A serine on a surface loop, flanked by a leucine and a tyrosine, sat in the middle of the site on this target, an HTH LytTR-type domain-containing protein from Runella. The binder was a 113-residue nanobody, numbered here sequentially and not by an antibody scheme.

Target sequence: MMNTYSFPLSTLGLPNLMIQTSDGKRPVNISEIVFLESARNYTFAYLTDGSRVITSKTIGIFESPFAKHGFIRINKSIIANLSYITESCKNEGYAIRLLNGQWHTCSRRRTSKVKKVIKQLKTL

Starting nanobody: QVQLVESGGGLVQPGRSLRLSCAASGYTFIIGKMAWYRQAPGKQRELVASIGVLGEADYADSVKGRFTISRDNGKNTVYLQMNSLKPEDTAVYYCNVYAYNYWGQGTQVTVSS

Folding the sequences together gives this model.
């Protein structure tokens, strides 16, 4: 059975992602999400507690709505939460490290935007 | 390795203000979502306020309107401005990276006449 969720947008705070589970609906605040990862026709959301949830939606659906809440797409498979980027590295490309310790390479066409956003964060 | 150092606590009279600071070091980049917690003697730690990397803040009901969380990403520092202090605000205040992997040692705030 596929997990189904709604995408409510809070008017005064960070939105919750409502996930349907076998025990009923469960709210997941998007601040609990470290990153989203594409898996063919569905998307995993990796949470700060080390768990993950699954949605039936493709990752592209999340890019625009999540961008205004501090997320950025870094490649075709990953949308990262800026609050959980811990390191970056320039090598034969550009990569970022997330709270779970994993490194992810930014795609070439997205690298300029990702670098610009990260630079702007340091001035806030 | 990330280290967090809280400062700014002290003994103050009711109605007065304090400003706490939490400086993070050991980062090669930016600090993530940060939070202030407090723990009074014999009580469990409770969330006071949190702030994301873009400055989005959230507060416990008991401090809304009196406390303000802010951050300076250039200094990797988070602040808690505490106005209109009450005796029930007496506690050790801890800063924390939201994922609970990094905690400071705390700073004592005592509100008493």
């Amino acid at each position: 059975m596929m997990n189904t969720y709604s995408f409510p947008l809070s008017t005064l705070g960070l939105p919750n992602l409502m996930i349907q589970t076998s025990d009923g609906k469960r709210p997941v605040n998007i601040s609990e999400i470290v990153f989203l990862e594409s898996a063919r026709n569905y998307t995993f959301a990796y949470l700060t507690d080390g768990s993950r949830v699954i949605t039936s939606k493709t990752i592209g659906i999340f890019e625009s709505p999540f961008a205004k809440h501090g997320f950025i797409r870094i490649n075709k498979s990953i949308i990262a939460n800026l609050s959980y980027i811990t390191e970056s590295c320039k090598n034969e490309g550009y990569a970022i490290r997330l709270l779970n310790g994993q490194w992810h390479t930014c795609s070439r066409r997205r690298t300029s935007k990702v670098k610009k956003v990260i630079k702007q964060l340091k001035t806030l | 390795q990330v280290q967090l150092v809280e400062s700014g606590g002290g003994l103050v009279q009711p109605g007065r203000s304090l400003r706490l600071s939490c400086a993070a070091s050991g980062y090669t980049f930016i600090i993530g979502k940060m939070a202030w917690y407090r723990q009074a003697p014999g009580k469990q730690r409770e969330l006071v306020a949190s702030i994301g990397v873009l400055g989005e803040a959230d507060y416990a009901d008991s401090v809304k309107g009196r406390f303000t969380i802010s951050r300076d990403n250039g200094k990797n520092t988070v602040y808690l401005q505490m106005n209109s202090l009450k005796p029930e605000d007496t506690a050790v205040y801890y800063c924390n990276v939201y994922a609970y992997n990094y905690w400071g040692q705390g700073t004592q705030v005592t509100v008493s006449s």

The structures and outcomes that follow were all computed, with each design judged at its predicted interface, and none was measured. At the start, the nanobody's CDR2 lay against that serine, the target's S83, while CDR1 reached the helix bearing I118, L121 and K122. Edits always refer to the nanobody, and each round was built on and compared with the best design so far.

## Round 1: F29R+Y98H

F29 in CDR1 rested on the target's I85, E87, I118 and K122, and Y98 in CDR3 on its Y84. Replacing both lowered predicted affinity and left no reliable pose. Arginine probably suited the two isoleucines poorly, though either edit could have been responsible.

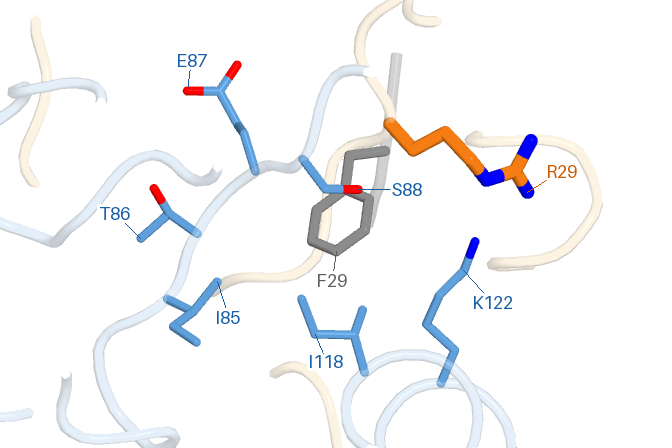
F29R near the target's I85, E87, I118 and K122, with the old side chain gray, the new one orange and target residues blue. The close-ups each come from a single predicted structure, whose polar contacts are dashed; some don't hold up in repeat predictions, and the text doesn't count them.

## Round 2: V53D

V53 in CDR2 nestled against the target's L82, S83 and L121, with a backbone hydrogen bond to S83. Aspartate was predicted to impair binding, and its placement was uncertain. Burying a charge between two leucines was the likely cost.

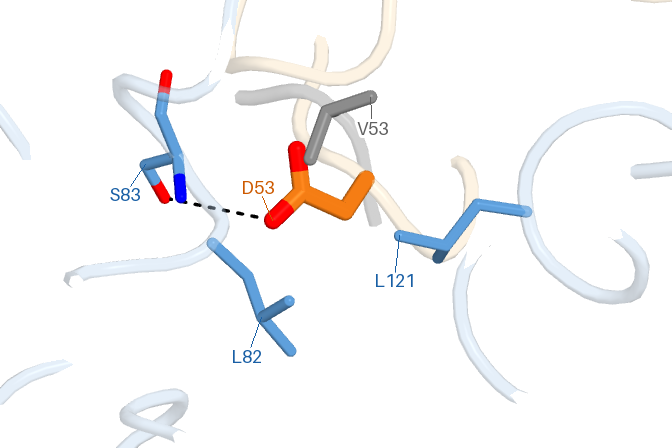
V53D with the target's L82, S83 and L121.

## Round 3: L54F+Y98P

L54 in CDR2 touched the target's G70 and L121, while Y98 leaned on Y84. Predicted affinity fell, and the complex could not be modelled with confidence. Phenylalanine may have been too bulky, or proline may have distorted CDR3.

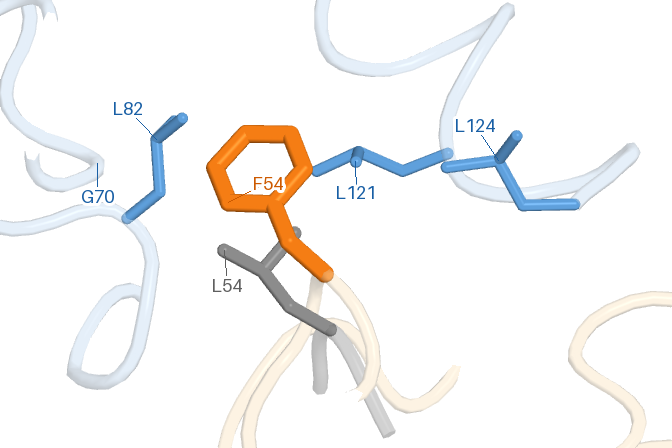
L54F beside the target's G70, L82, L121 and L124.

## Round 4: K33R+V53I

K33 in CDR1 only grazed the target's S31, S83 and Y84, and V53 lay against L82, S83 and L121. Predicted affinity rose, and both edits were kept.

R33 settled against the target's S31 and Y84, hydrogen bonded to Y84, and made a backbone-to-backbone bond with S83. I53 retained the valine's contacts. Arginine's broad polar tip and isoleucine's extra carbon could each have helped, apparently outweighing lost contacts from L54 to the target's L121 and from framework N73 and G74 to its K122.

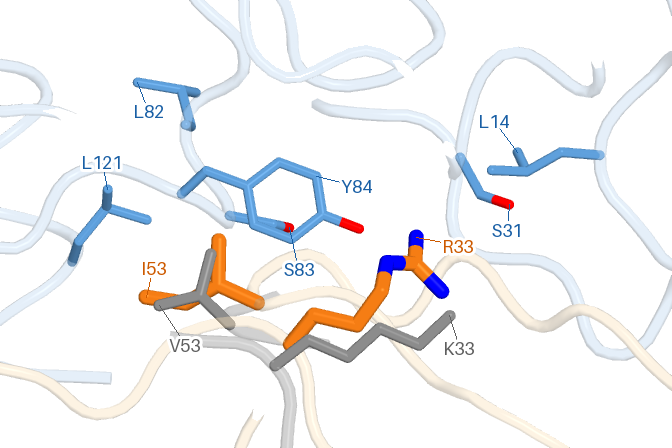
K33R+V53I with the target's S31, L82, S83, Y84 and L121.

## Round 5: G32E+G55N

G32 in CDR1 brushed the target's S83, and G55 in CDR2 had no lasting partner. With both replaced, predicted affinity fell sharply and no dependable pose emerged. Glycine allows close approaches and unusual backbone angles, either of which may have been lost.

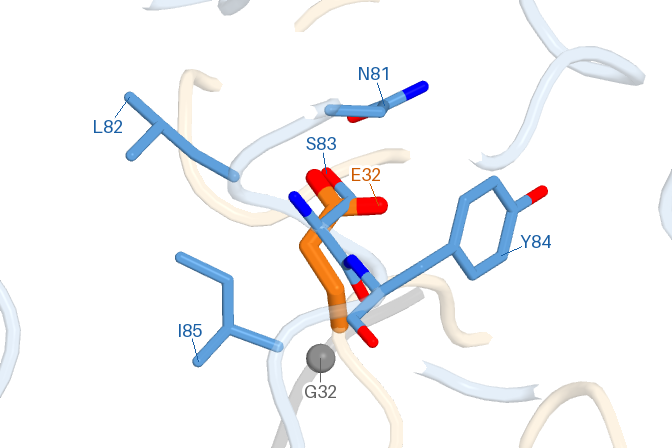
G32E, laid onto the earlier pose, near the target's L82, S83 and Y84.

## Round 6: G55D

This round changed only G55, which made no consistent contact with the target. Aspartate was predicted to impair binding severely, leaving the pose unresolved. Contacts did not explain this, but the CDR2 turn may have needed glycine's flexibility.

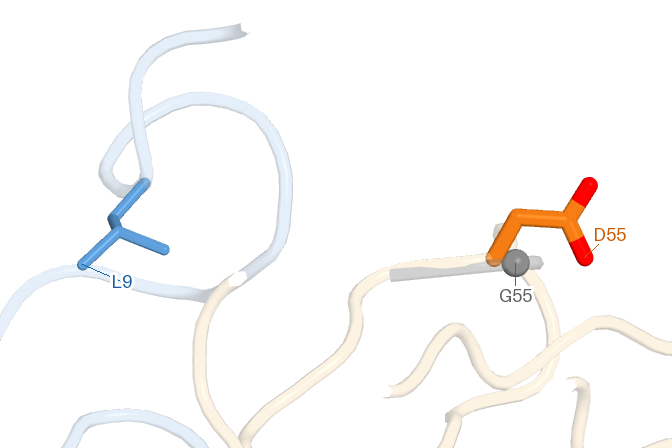
G55D near the target's L9.

## Round 7: F29I

F29 now spread across the target's I85, T86, E87, S88, I118 and K122. Predicted affinity was far lower with isoleucine, and the model gave no trustworthy arrangement. Hydrophobicity alone seemed insufficient, since a short branched side chain could hardly cover the same surface as a flat ring.

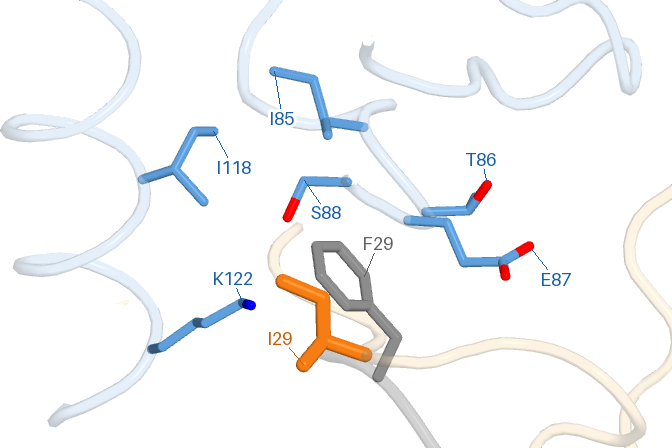
F29I with the target's I85 to S88, I118 and K122.

## Round 8: G52S

G52 in CDR2 made only glancing contact with the target's S83. Serine brought a steep fall in predicted affinity and an uncertain pose. Even a small side chain may have crowded the spot where neighboring I53 bonded to S83.

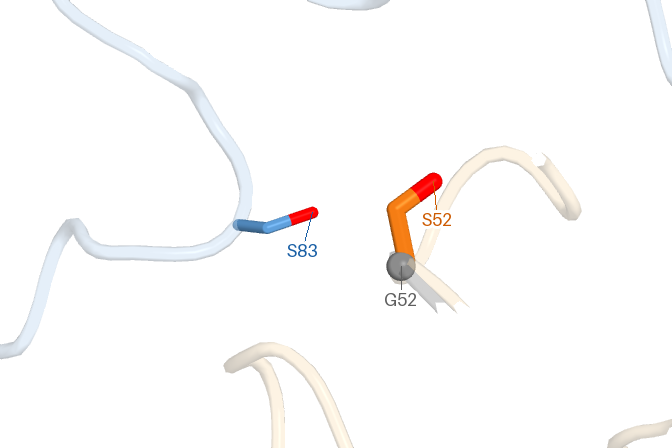
G52S, laid onto the earlier pose, beside the target's S83.

## Round 9: Y100R

Y100 in CDR3 skimmed the target's T86 and L99. Arginine was predicted to improve binding and was carried forward.

The nanobody shifted, bringing R100 against the target's L99 and A99 against its T48, while F29 lost touch with K122. Arginine's flexible hydrocarbon stem may have fitted along the leucine more easily than a rigid ring, although the shift itself could also have contributed.

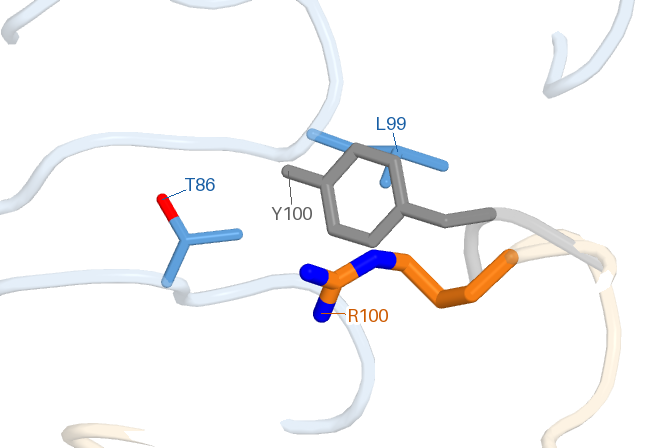
Y100R near the target's T86 and L99, with the old binder laid onto the new pose.

## Round 10: G32R+S50G

G32 lightly touched the target's S83, as S50 in CDR2 did its L12. Predicted affinity dropped a long way, with no convincing pose. Arginine may have found no room at 32, but removing the serine could also have loosened CDR2.

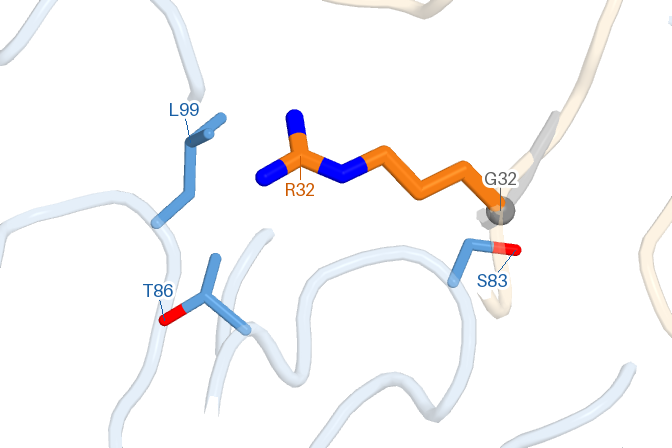
G32R near the target's S83, T86 and L99.

## Round 11: Y98R

In the shifted pose, Y98 lay against the target's L9 and S31 and hydrogen bonded to S31. Predicted affinity was much lower with arginine, and the binder could not be placed reliably. Tyrosine's pairing of a ring with a hydroxyl probably suited this partly polar surface better.

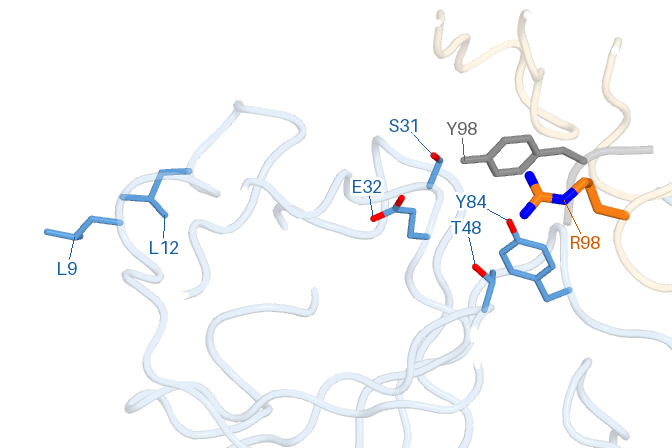
Y98R with the target's L9, S31, E32 and Y84.

## Round 12: L54V

L54 by now touched only the target's G70. Shortening it to valine raised predicted affinity, giving a new best design so far.

V54 contacted the target's F7 as well as G70, and the pose moved again. R33 regained its packing on S31 and Y84 and its backbone bond with S83, while framework L47 left the target's L12 and Y98 left L9 and S31. A compact nonpolar side chain may have let the loops seat more closely.

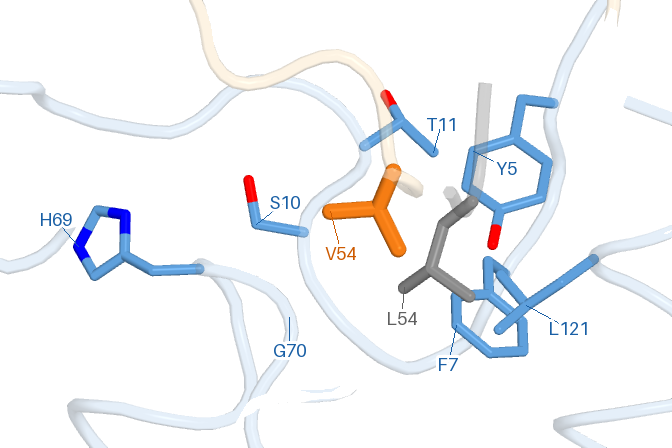
L54V with the target's F7, H69, G70 and L121.

## Round 13: V54E+Y98T

V54 sat against the target's F7 and G70, while Y98 now touched its E32 and Y84 and hydrogen bonded to E32. The pair was predicted to impair binding greatly, and no clear pose remained. A charge in nonpolar surroundings at 54 and the loss of tyrosine's reach were both plausible causes.

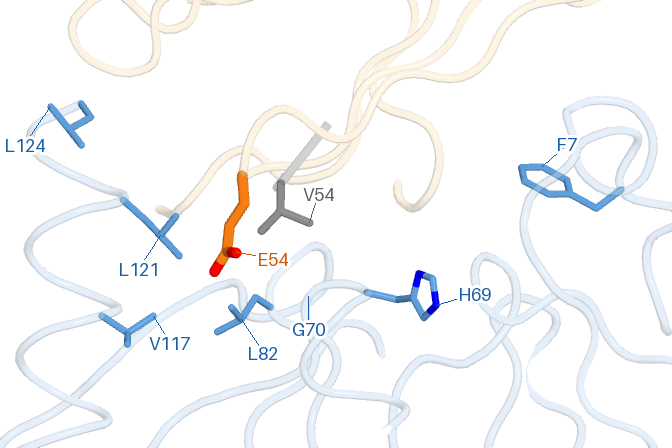
V54E near the target's F7, G70, L82 and L121.

## Round 14: D58L+Y98K

D58, at the end of CDR2, hydrogen bonded to the target's N29, and Y98 to its E32 while also touching Y84. Predicted affinity plunged, and the modelled pose was unreliable. Although lysine could in principle pair with glutamate, losing the tyrosine was the likelier problem, given round 11.

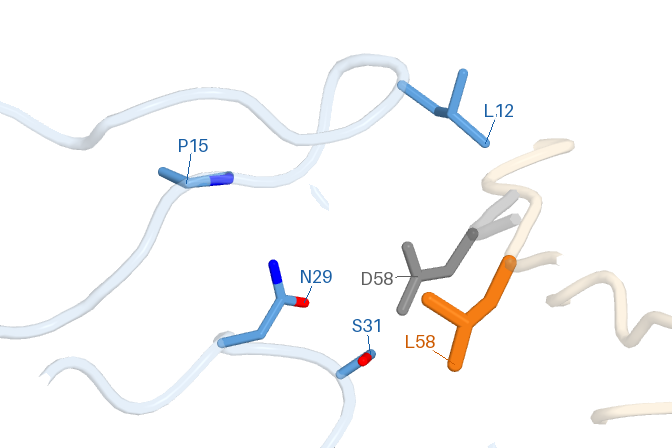
D58L with the target's L12, P15, N29 and S31.

## Round 15: V54T

Threonine, similar in shape but carrying a hydroxyl, replaced V54 against the target's F7 and G70. Predicted affinity fell.

T54 merely grazed the target's G70, L82, L121 and L124. As the pose shifted, F29 lost the target's S88, R33 lost S31, and E56 lost a hydrogen bond to S83. With size nearly unchanged, the result suggested that this position favored a nonpolar group.

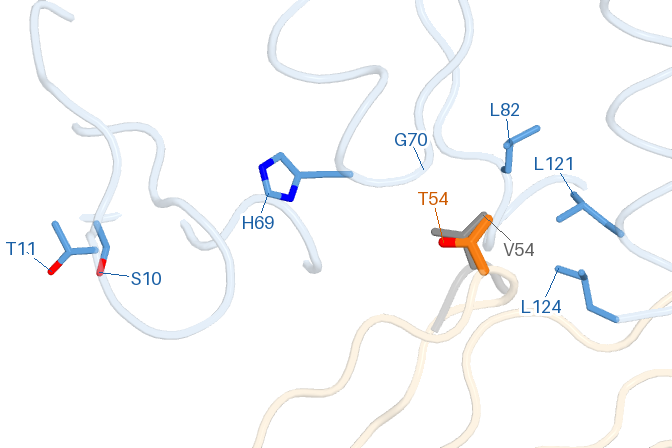
V54T near the target's G70, L82, L121 and L124.

## Round 16: G32Q+R33K

G32 was just within reach of the target's S83, while R33 bonded to that residue's backbone and rested on S31 and Y84. Predicted affinity was far lower, without a credible pose. Lysine had been tolerated in the starting design, so suspicion fell mainly on glutamine, though neither edit was tested alone.

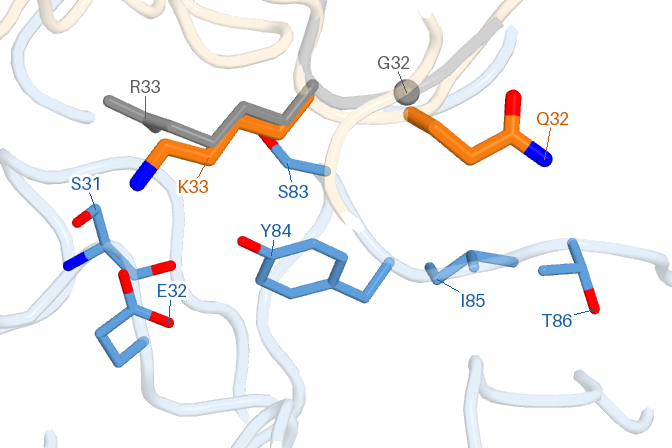
G32Q+R33K, laid onto the earlier pose, with the target's S31, S83 and Y84.

## Round 17: I30L+D58L

I30 in CDR1 contacted the target's I118, L121 and K122, and D58 hydrogen bonded to its N29. Together the edits were predicted to improve binding, and both were retained.

In a shifted pose, L30 kept the target's L121 and K122, L58 met its L14, and R33 lost S31. Trading an edge hydrogen bond for leucine-to-leucine packing may have helped, but the credit could not be divided. The result also pointed further toward Y98K as the trouble in round 14.

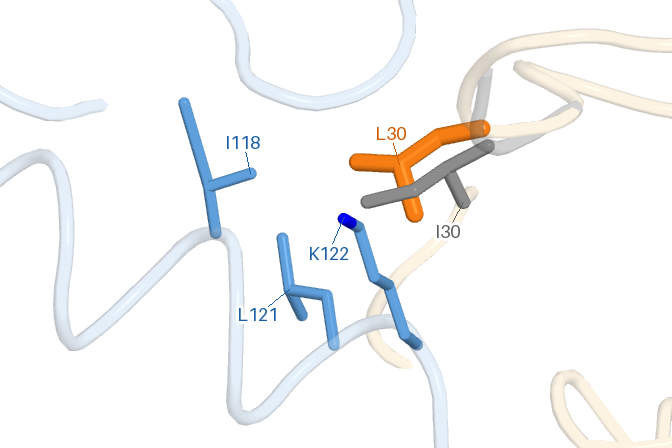
I30L with the target's I118, L121 and K122.

## Round 18: I53P+E56D

I53 lay on the target's L82, S83 and L121, while E56 in CDR2 touched L14; both hydrogen bonded to S83. Predicted affinity fell heavily, and the pose became doubtful. Proline has no backbone hydrogen to donate and aspartate is shorter than glutamate, so either could have broken a bond to S83.

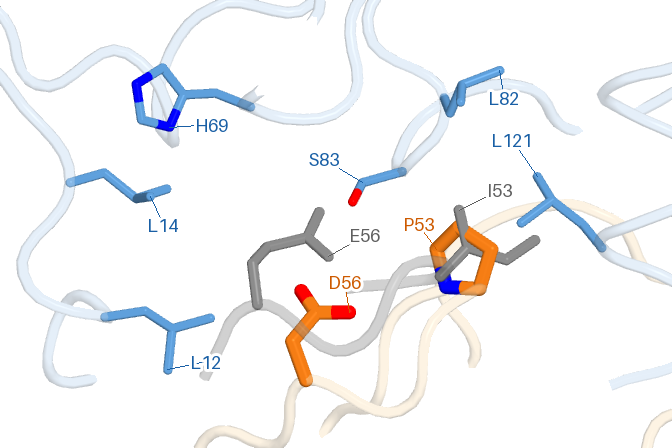
I53P+E56D with the target's L14, L82, S83 and L121.

## Round 19: G32L+I53V

G32 still only brushed the target's S83, and I53 still covered L82, S83 and L121. The edits were predicted to impair binding badly, with no well-defined pose. Valine had served at 53 in the starting design, making crowding by leucine at 32 the likelier explanation.

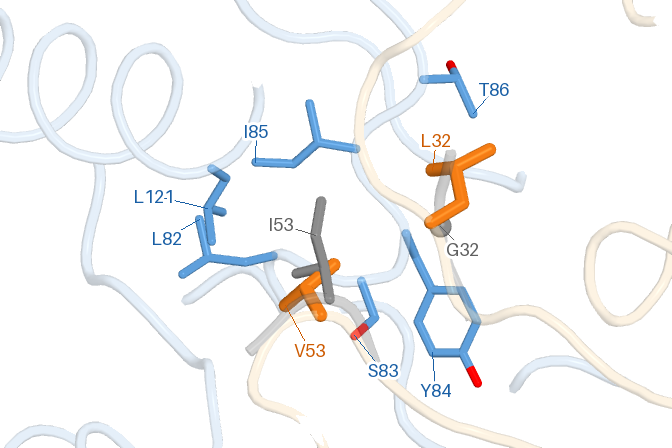
G32L+I53V with the target's L82, S83, Y84 and L121.

## What the target favored

The best design overall came from round 17 and carried I30L+K33R+V53I+L54V+D58L+Y100R. Its predicted affinity was far higher than the starting nanobody's, and its interface was modelled with confidence.

Final nanobody: QVQLVESGGGLVQPGRSLRLSCAASGYTFLIGRMAWYRQAPGKQRELVASIGIVGEALYADSVKGRFTISRDNGKNTVYLQMNSLKPEDTAVYYCNVYARNYWGQGTQVTVSS

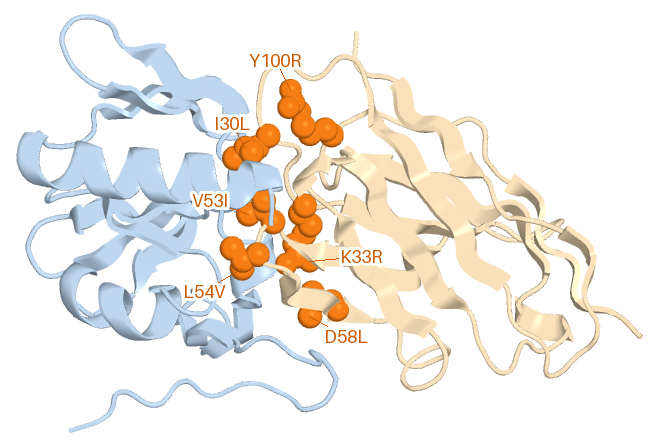
The final complex, with the target pale blue, the binder pale orange and side chains that differ from the start as orange spheres.

The predictions favored a binder that surrounded the target's S83 with hydrogen bonds, from the backbones of R33 and I53 and from E56. Around that center they favored nonpolar packing: an aromatic ring at 29 over the target's I85 to S88 and I118, branched side chains at 30 and 53 against L121, and a small nonpolar one at 54 beside G70. At the edges, L58 met the target's L14, tyrosine at 98 bonded to E32, and arginine at 100 lay along L99. Framework N73 and G74 held the end of the target's helix near L121 and K122.

The predictions argued against charge at 53, polarity at 54, and replacing F29 or Y98. They also favored keeping the glycines at 32, 52 and 55, although 32 was only ever changed alongside another edit. These three made little or no contact with the target, yet every design that gave one a side chain had far lower predicted affinity.